Mutations in an antibody Fv against a four helix bundle protein

The target is a four helix bundle protein from a Phycisphaeraceae bacterium.

Target sequence: MPLDASYKKLPACRTSMRLASAVYALTRHFPDDEKSGLSATLKRSAAALPTRLAESHQAADPDGSARAIDGAQTALRELGAYLDVAQRLRMTSRWRFRAARRQADKLADRLGAMVDRLSEADAERIS

Starting Fv, with each chain numbered sequentially: VH: QVQLVESGGGVVQPGRSLRLSCAASGFTFSDTDMHWVRQAPGKGLEWVALIRSDGSKKYYSDSVKGRFTISRDNSKNTLYLQLKSLRPDDTAVYYCVGTKKLGWSEAFAHWGQGTLVTVSS VL: DIQMTQSPSSLSASIGDRVTITCRASRHVGRRLNWYQHKPGRAPKLLIYEADNLHAGVPSRFSGSGSGTDFTFTISSLQPEDFATYYCQQNRSALSAFGGGTKVDIK

Predicted structure:
């Protein structure tokens, strides 16, 4: 069994954990005086990503994998939107958002690679 | 400004061959997956073939598999489609298509004007 | 192999009408569905990517919705320049596919 295949499934999970950590660190700098639901929403959104990625690794067939990857991409899209709102509302300085955005971009790339593998596997299975 | 210009279309008899070319400019061709899409008279759009940006993988629709070959020369910013064993139902306008990453996926954002291939006896 | 079923195949509408076109994928495509406009004698034009995002320069009267297998494309108020054929396209598989098209004609 090639270690590369097993290892590739771990990097997206690792990136999702780093993203969650960055979001939690970011929200500590948000104002407390309004008890913004945005801080809780960001944290919940980021914490859900590792679970959705675990589902994609456990899927038994390509359609199950496609649904799980779609779920992860949707969650990442929502997280990105919440980050945009938080930044537009100036919940903290713009530079503090950079670490979370960098991890989100990296996770997006890794999700794209997972879709590419699924896309190619679908095409090869039908041949 | 993105431009895709197809050439090589024409009228040929069944069983013959043609080679289509597509000259690309205004974007980084070597980073871009490229497609061919065709439209037969009175019909809808039909995806024909894909070649990855580095040329490493090629995919074909069932209707052309084994007869058409997609290729690219990244040093010349040129995409090719070799059409062999042509049939009358290969008659179509052939479009060169470049993808653009939009959101989390790629879309067919860049289209050429098309080149007409007519296969008739 | 992912098939796209688009309906209706044609429709007639008046300027100002709301136009709705549907597209169904035979397998789950997530949000990997795009919409194109094609006018005679011109190259197809990307309108909507990832189910519901307007491509740059596309008027806001165009919209899309859906995910998974069922998708909808809407023109909120039909304009004279919108008479064209519209196509959905799945982009989950490397073997991409277009729907059969919907021709929108003047009533």
């Amino acid at each position: 069994m090639p270690l590369d295949a097993s290892y590739k499934k771990l990097p997206a999970c690792r990136t999702s954990m780093r993203l969650a950590s960055a979001v939690y660190a970011l929200t500590r700098h948000f104002p407390d005086d309004e008890k913004s639901g945005l801080s809780a929403t960001l944290k919940r959104s980021a914490a859900a990503l590792p679970t959705r990625l675990a589902e994609s690794h456990q899927a038994a067939d390509p359609d199950g994998s496609a649904r799980a990857i779609d779920g992860a991409q949707t969650a990442l899209r929502e997280l990105g939107a919440y980050l945009d709102v938080a930044q537009r509302l100036r919940m903290t300085s713009r530079w503090r958002f950079r670490a979370a955005r960098r991890q989100a971009d990296k996770l997006a790339d890794r999700l794209g690679a997972m879709v590419d593998r699924l896309s190619e596997a679908d095409a090869e299975r039908i041949s | 400004q993105v431009q895709l210009v197809e050439s090589g279309g024409g009228v040929v008899q069944p069983g013959r061959s043609l080679r289509l070319s597509c000259a690309a400019s205004g974007f980084t061709f070597s980073d871009t997956d490229m497609h061919w899409v065709r439209q037969a008279p009175g019909k809808g759009l039909e995806w024909v073939a894909l070649i990855r940006s580095d040329g490493s993988k090629k995919y074909y629709s069932d209707s052309v598999k084994g007869r058409f070959t997609i290729s690219r020369d990244n040093s010349k910013n040129t995409l090719y489609l070799q059409l062999k064993s042509l049939r009358p139902d290969d008659t179509a306008v052939y479009y060169c298509v470049g993808t653009k990453k939009l959101g989390w996926s790629e879309a067919f954002a860049h289209w050429g004007q098309g080149t007409l291939v007519t296969v008739s006896s | 192999d992912i098939q796209m079923t688009q309906s209706p195949s044609s429709l007639s509408a008046s300027i100002g009408d709301r136009v709705t076109i549907t597209c169904r994928a035979s397998r789950h495509v997530g949000r990997r569905l795009n919409w194109y406009q094609h006018k005679p004698g011109r190259a197809p034009k990307l309108l909507i990517y990832e189910a519901d995002n307007l491509h740059a320069g596309v008027p806001s009267r165009f919209s899309g919705s859906g995910s998974g297998t069922d998708f909808t494309f809407t023109i909120s108020s039909l304009q004279p320049e919108d008479f064209a054929t519209y196509y959905c396209q799945q982009n989950r598989s490397a073997l991409s596919a277009f729907g059969g098209g919907t021709k929108v004609d003047i009533k």

All structures and outcomes here come from computational prediction, and none has been tested in the laboratory.

The first candidate introduces light-chain G30I into the starting Fv, at a CDR-L1 glycine that only grazes target D70. The mutation is predicted to boost binding. Isoleucine packs against target A66, D70 and V115, probably filling a partly hydrophobic space between helices that glycine leaves empty. This candidate becomes the template for further mutations.

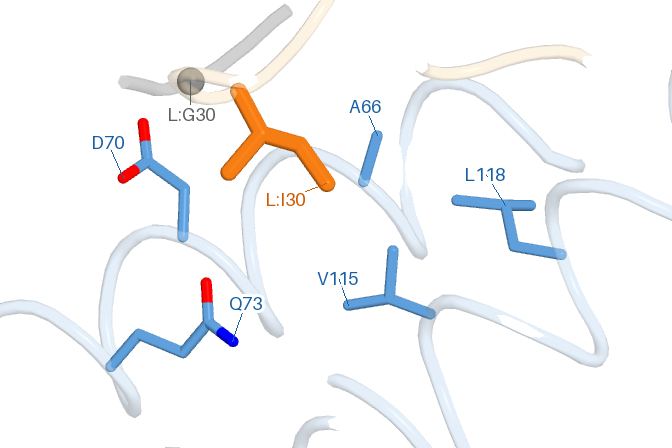
Light-chain G30I beside target A66, D70 and V115, with the old side chain in gray, the new one in orange and target residues in blue. Each close-up shows one of several predicted models, with close polar atoms joined by dashes; the text goes by what most predictions agree on, which may be fewer bonds.

Heavy-chain W104Q replaces a CDR-H3 tryptophan that rests against target Q73, L76, R77 and A108. Predicted binding is stronger. Of those contacts, glutamine keeps only A108, but packing appears elsewhere: heavy-chain R52 on target E120, light-chain H28 on target A66 and light-chain R31 on target R77. A slimmer, flexible, polar side chain may let the surrounding loops settle more closely than the bulky ring allows. W104Q joins the template.

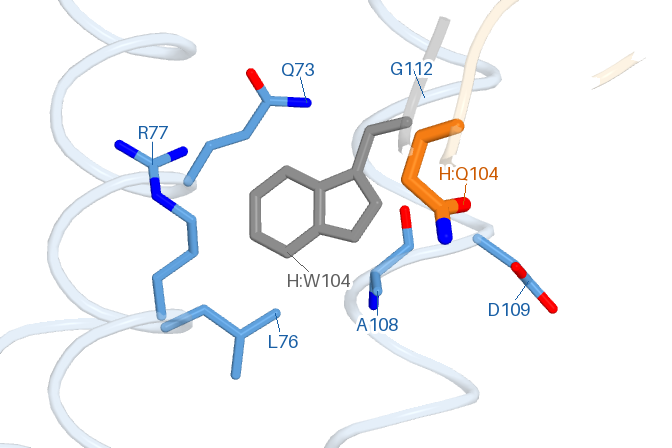
Heavy-chain W104Q with target Q73, L76, R77 and A108.

The next candidate pairs heavy-chain Y59L with light-chain R92L. The tyrosine, in CDR-H2, packs on target A123 and hydrogen bonds to E124, while the arginine, in CDR-L3, forms salt bridges with target D63 and D122 and a backbone hydrogen bond to S119. The result is a predicted loss. Heavy-chain L59 merely brushes target A123 and S127, and light-chain L92 retains only the backbone bond. Several neighboring contacts also disappear, including the bridge from light-chain R27 to target D63. Leucine seems a poor partner for these acidic patches, though the cost cannot be divided between the mutations. The template is unchanged.

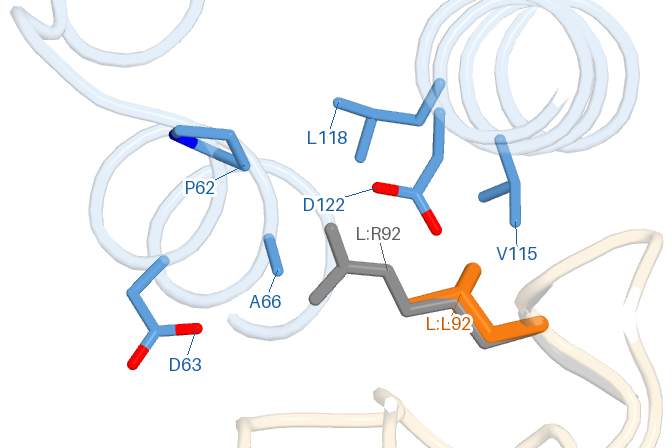
Light-chain R92L with target D63, A66, L118 and D122.

Heavy-chain K101N and light-chain H28N are tested together. The CDR-H3 lysine makes marginal contact with target D109, and the CDR-L1 histidine lies against target A66, R67 and D70. Predicted binding is much weaker, and the Fv shifts on the target. Heavy-chain N101 has no stable contact, and light-chain N28 only skims target D63 and R67. Heavy-chain Q104 picks up target Q73 and light-chain I30 picks up R67, but light-chain R27, I30 and R31 lose contacts with target D63, V115 and R77, respectively. The histidine ring may help seat CDR-L1, although the lost lysine charge could also contribute. Both mutations are discarded.

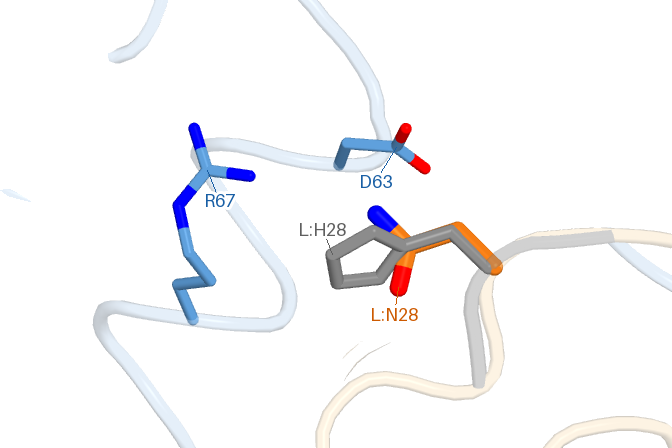
Light-chain H28N near target D63 and R67, with the previous binder superimposed on the new pose.

Light-chain R31E reverses the charge of a CDR-L1 arginine that packs against target R77, placing like charges close together. The swap is predicted to diminish binding. Glutamate does form a salt bridge with R77, but the packing is gone, as is a hydrogen bond from light-chain S67 to target D70. An exposed salt bridge may be worth little here, and nearby target D70 could favor a positive side chain. The template keeps its arginine.

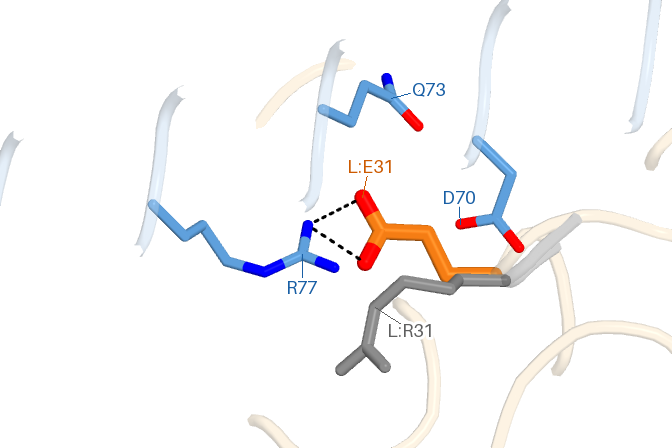
Light-chain R31E with target D70, Q73 and R77.

Another candidate combines heavy-chain K101R, at the lysine that grazes target D109, with light-chain A94V, at a CDR-L3 alanine whose backbone hydrogen bonds to target S119. Together they give a predicted gain. Heavy-chain R101 forms a salt bridge with target D116, and light-chain V94 packs on S119. Arginine's reach and valine's added surface plausibly outweigh what is lost: the backbone bonds from light-chain positions 92 and 94 to S119, the bond from light-chain S67 to target D70, and the packing of heavy-chain R52 on target E120. Neither mutation is tested alone, so the credit belongs to the pair, and both enter the template.

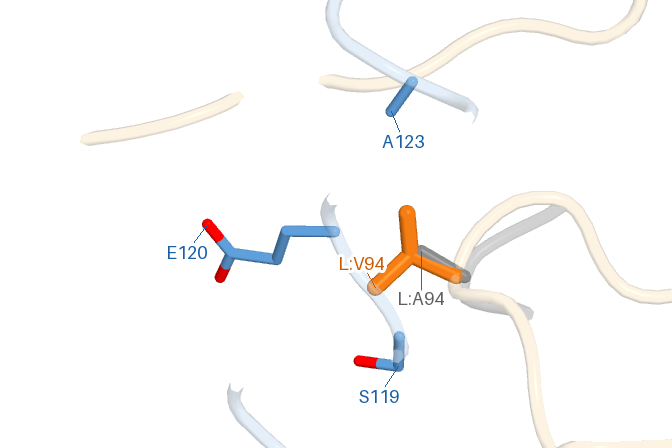
Light-chain A94V with target S119, E120 and A123.

Light-chain D52S alters a CDR-L2 aspartate that bridges to target R77 in the starting Fv but has no persistent contact in the template. Predicted binding is essentially unchanged. Serine also stays clear of the target, and the only addition is packing between heavy-chain Y59 and target E120. The position appears to lie outside the working interface, and the mutation is not retained.

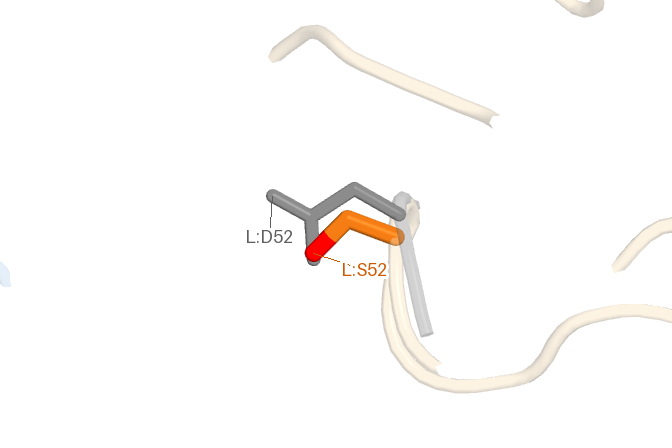
Light-chain D52S, with no target residue near enough to be shown.

Light-chain R31Y puts an aromatic ring in place of the arginine lying against target R77. A predicted loss follows. Tyrosine packs on target Q73 and R77 and hydrogen bonds to T74, while light-chain H28 loses its packing on target A66. The new contacts alone do not explain the result. Since both glutamate and tyrosine relieve the like-charge pairing yet fare worse, arginine's positive charge or long, flexible chain may matter more than the repulsion. R31 stays in the light chain.

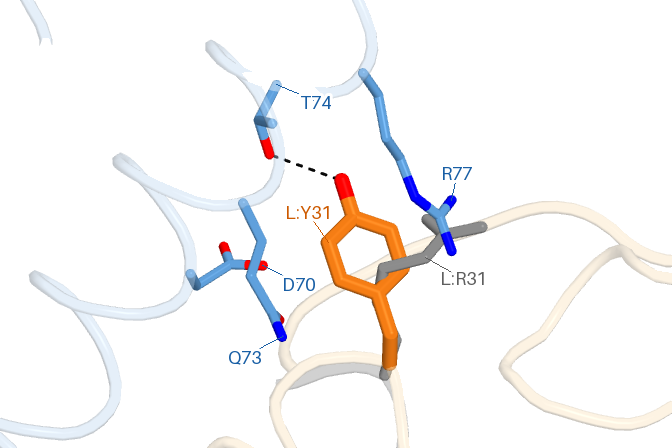
Light-chain R31Y with target Q73, T74 and R77.

Light-chain R92K and L95P both fall in CDR-L3, where the arginine now bridges to target D63 and the leucine packs on target A123. This combination is predicted to diminish binding. Lysine gives up D63, instead bridging to target D122, packing on L118 and making a backbone hydrogen bond to S119. Proline has only a glancing contact with target I126. Nearby, light-chain R27 loses target D122, light-chain S93 gains a hydrogen bond to it, and light-chain V94 moves from target S119 to A123. The loop seems to trade its contacts for a less favorable set, through either mutation or both, and the template stands.

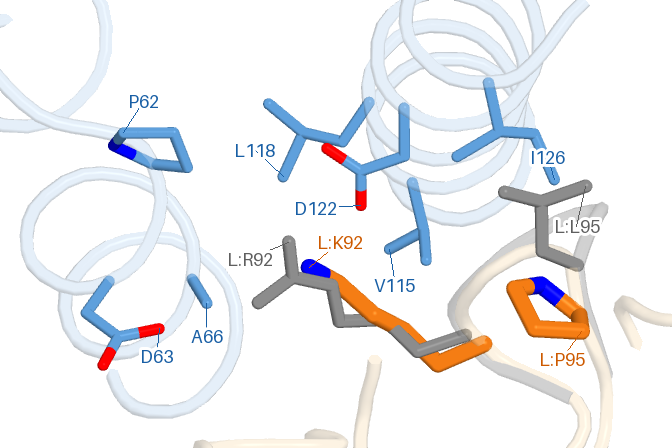
Light-chain R92K and L95P with target D63, L118, D122 and I126.

Heavy-chain Q104Y is then combined with light-chain R31Y, replacing the glutamine on target A108 and the arginine on target R77. The predicted loss is large. Heavy-chain Y104 still packs on A108, light-chain Y31 again contacts target Q73, T74 and R77, and light-chain H28 again loses target A66. Because R31Y alone costs less, the tyrosine at heavy-chain 104 probably adds to the penalty, in keeping with the earlier benefit of removing a ring there. Neither is carried forward.

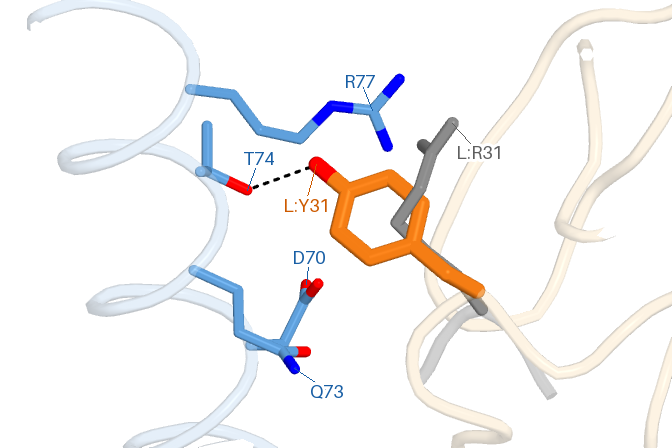
Light-chain R31Y, as modelled in the double mutant, with target Q73, T74 and R77.

Heavy-chain E106N removes the charge from a CDR-H3 glutamate that has no lasting contact with the target. Predicted binding stays about level. Asparagine likewise makes no contact, although heavy-chain Q104 gains packing on target G112 and light-chain S67 regains its hydrogen bond to target D70. The charge at this position seems to matter little, and the template remains as it is.

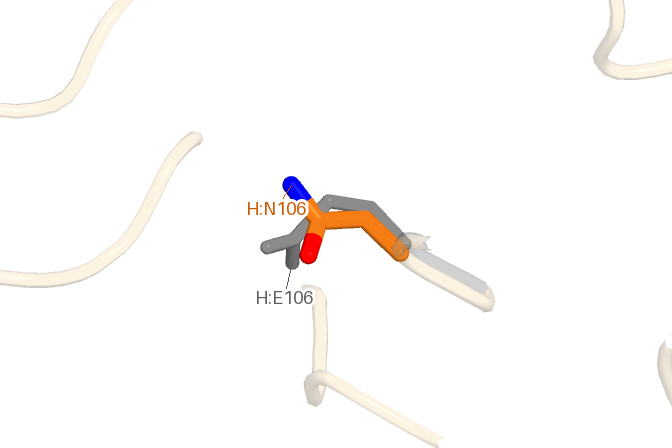
Heavy-chain E106N, which has no target residue close enough to draw.

Heavy-chain Y59S shortens the tyrosine that, in the current template, hydrogen bonds to target E120 and packs on A123. Predicted binding is weaker. Serine reaches neither residue, and restored backbone bonds from light-chain R92 and V94 to target S119 do not compensate. Taken with the earlier leucine variant, this suggests that the site needs both the ring's surface and a hydroxyl held far enough out to meet a glutamate. The tyrosine is kept.

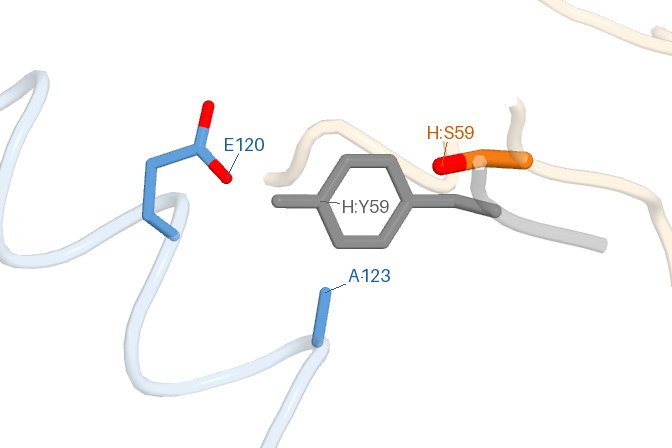
Heavy-chain Y59S with target E120 and A123.

Heavy-chain Q104P substitutes proline for the glutamine resting on target A108. It is predicted to diminish binding. Proline loses A108 and makes only faint contact with target Q73 and G112. Reducing bulk is apparently not sufficient: proline may be too short to reach A108, or may constrain the CDR-H3 backbone. Glutamine remains in the template.

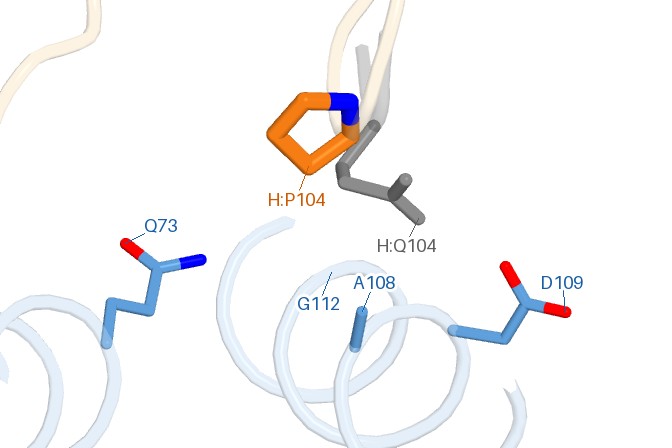
Heavy-chain Q104P with target Q73, A108 and G112.

Heavy-chain R101W and Q104V change the CDR-H3 residues that bridge to target D116 and pack on target A108, respectively. The outcome is a predicted loss. Neither new side chain holds a contact with the target. Tryptophan cannot replace the ionic pairing, and valine probably lacks glutamine's reach, but their separate effects are unresolved. The pair is set aside.

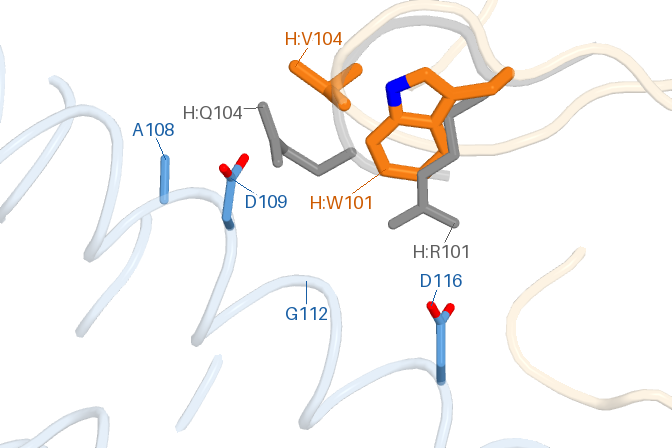
Heavy-chain Q104V and R101W with target A108, D109, G112 and D116.

Heavy-chain R52N is paired with light-chain I30S. The CDR-H2 arginine forms a salt bridge with target E120, and the isoleucine sits against target A66, D70 and V115. Predicted binding is far weaker. Heavy-chain N52 falls out of contact. Light-chain S30 hydrogen bonds to the backbone of target A66 and packs on D70 but no longer reaches V115, and light-chain H28 loses its packing on A66 and its hydrogen bond to D70. The size of the loss may reflect weakening both chains' hold at once. Neither mutation is adopted.

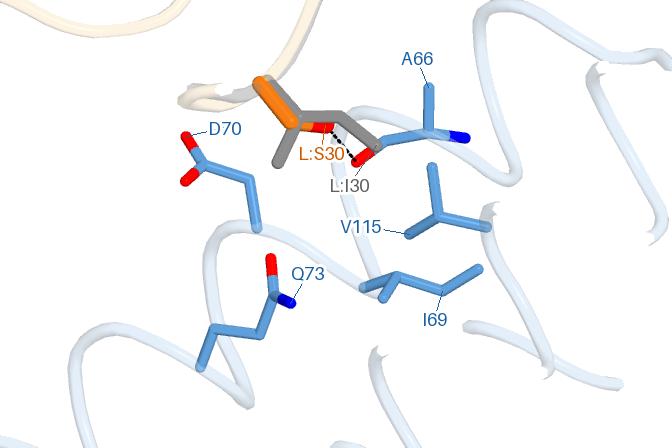
Light-chain I30S with target A66, D70 and V115.

Heavy-chain Q104W restores the starting tryptophan in place of the glutamine on target A108, while light-chain I30A trims the isoleucine that contacts target A66, D70 and V115. The candidate is predicted to diminish binding sharply. Tryptophan packs on target L76, R77 and A108, but alanine keeps only D70. Light-chain H28 loses the same contacts as in the I30S candidate, and light-chain R31 no longer packs on target R77. Both mutations run against earlier single-mutation gains, so both likely contribute. The template is retained.

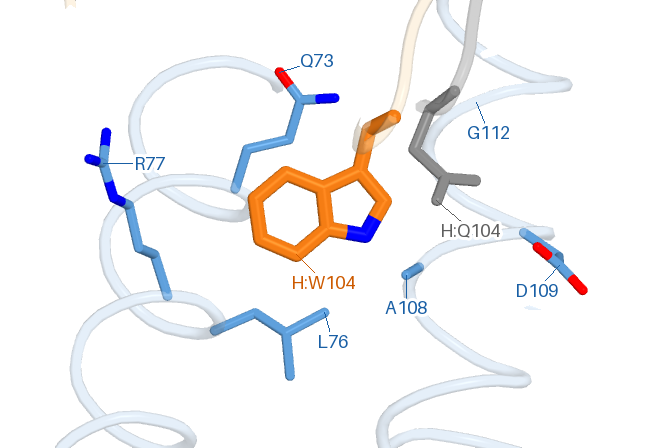
Heavy-chain Q104W with target Q73, L76, R77 and A108.

The best design overall carries light-chain G30I and A94V with heavy-chain K101R and W104Q. Its predicted binding is much stronger than that of the starting Fv, and its interface is modelled with confidence.

Final Fv: VH: QVQLVESGGGVVQPGRSLRLSCAASGFTFSDTDMHWVRQAPGKGLEWVALIRSDGSKKYYSDSVKGRFTISRDNSKNTLYLQLKSLRPDDTAVYYCVGTKRLGQSEAFAHWGQGTLVTVSS VL: DIQMTQSPSSLSASIGDRVTITCRASRHVIRRLNWYQHKPGRAPKLLIYEADNLHAGVPSRFSGSGSGTDFTFTISSLQPEDFATYYCQQNRSVLSAFGGGTKVDIK

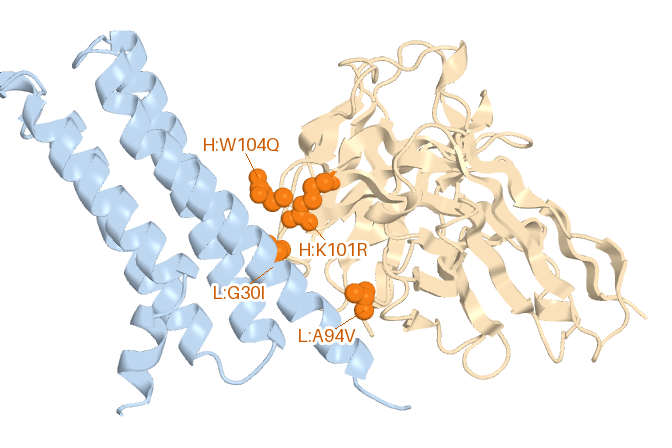
The final complex, with the target in pale blue, the Fv in pale orange and side chains that differ from the start as orange spheres.

The predictions favor a binder that meets this target's acidic helical surface with long, positive side chains. Heavy-chain R52 and K57 pair with target E120, heavy-chain R101 and light-chain R32 with target D116, light-chain R27 and R92 with target D63, and light-chain R27 also with target D122. Arginine is preferred at light-chain 31 as well, despite neighboring target R77.

Between these charges, the models favor a substantial hydrophobic side chain at light-chain 30, where isoleucine spans target A66 to V115, with histidine beside it at light-chain 28. Tyrosine at heavy-chain 59 serves target E120 and A123, and light-chain V94 and L95 cover target S119 and A123. Heavy-chain 104 does best with flexible, polar glutamine against target A108. The support for heavy-chain 52 and 101 and light-chain 28, 92, 94 and 95 comes from paired mutations, and that for heavy-chain 57 and light-chain 27 and 32 from contacts alone.

The predictions argue against aromatic bulk or proline at heavy-chain 104, small residues at light-chain 30 or heavy-chain 59, and removing the arginines that face the target's acids. The mutations tried at light-chain 52 and heavy-chain 106 make little difference, and an added contact or resolved charge clash does not by itself ensure a predicted gain.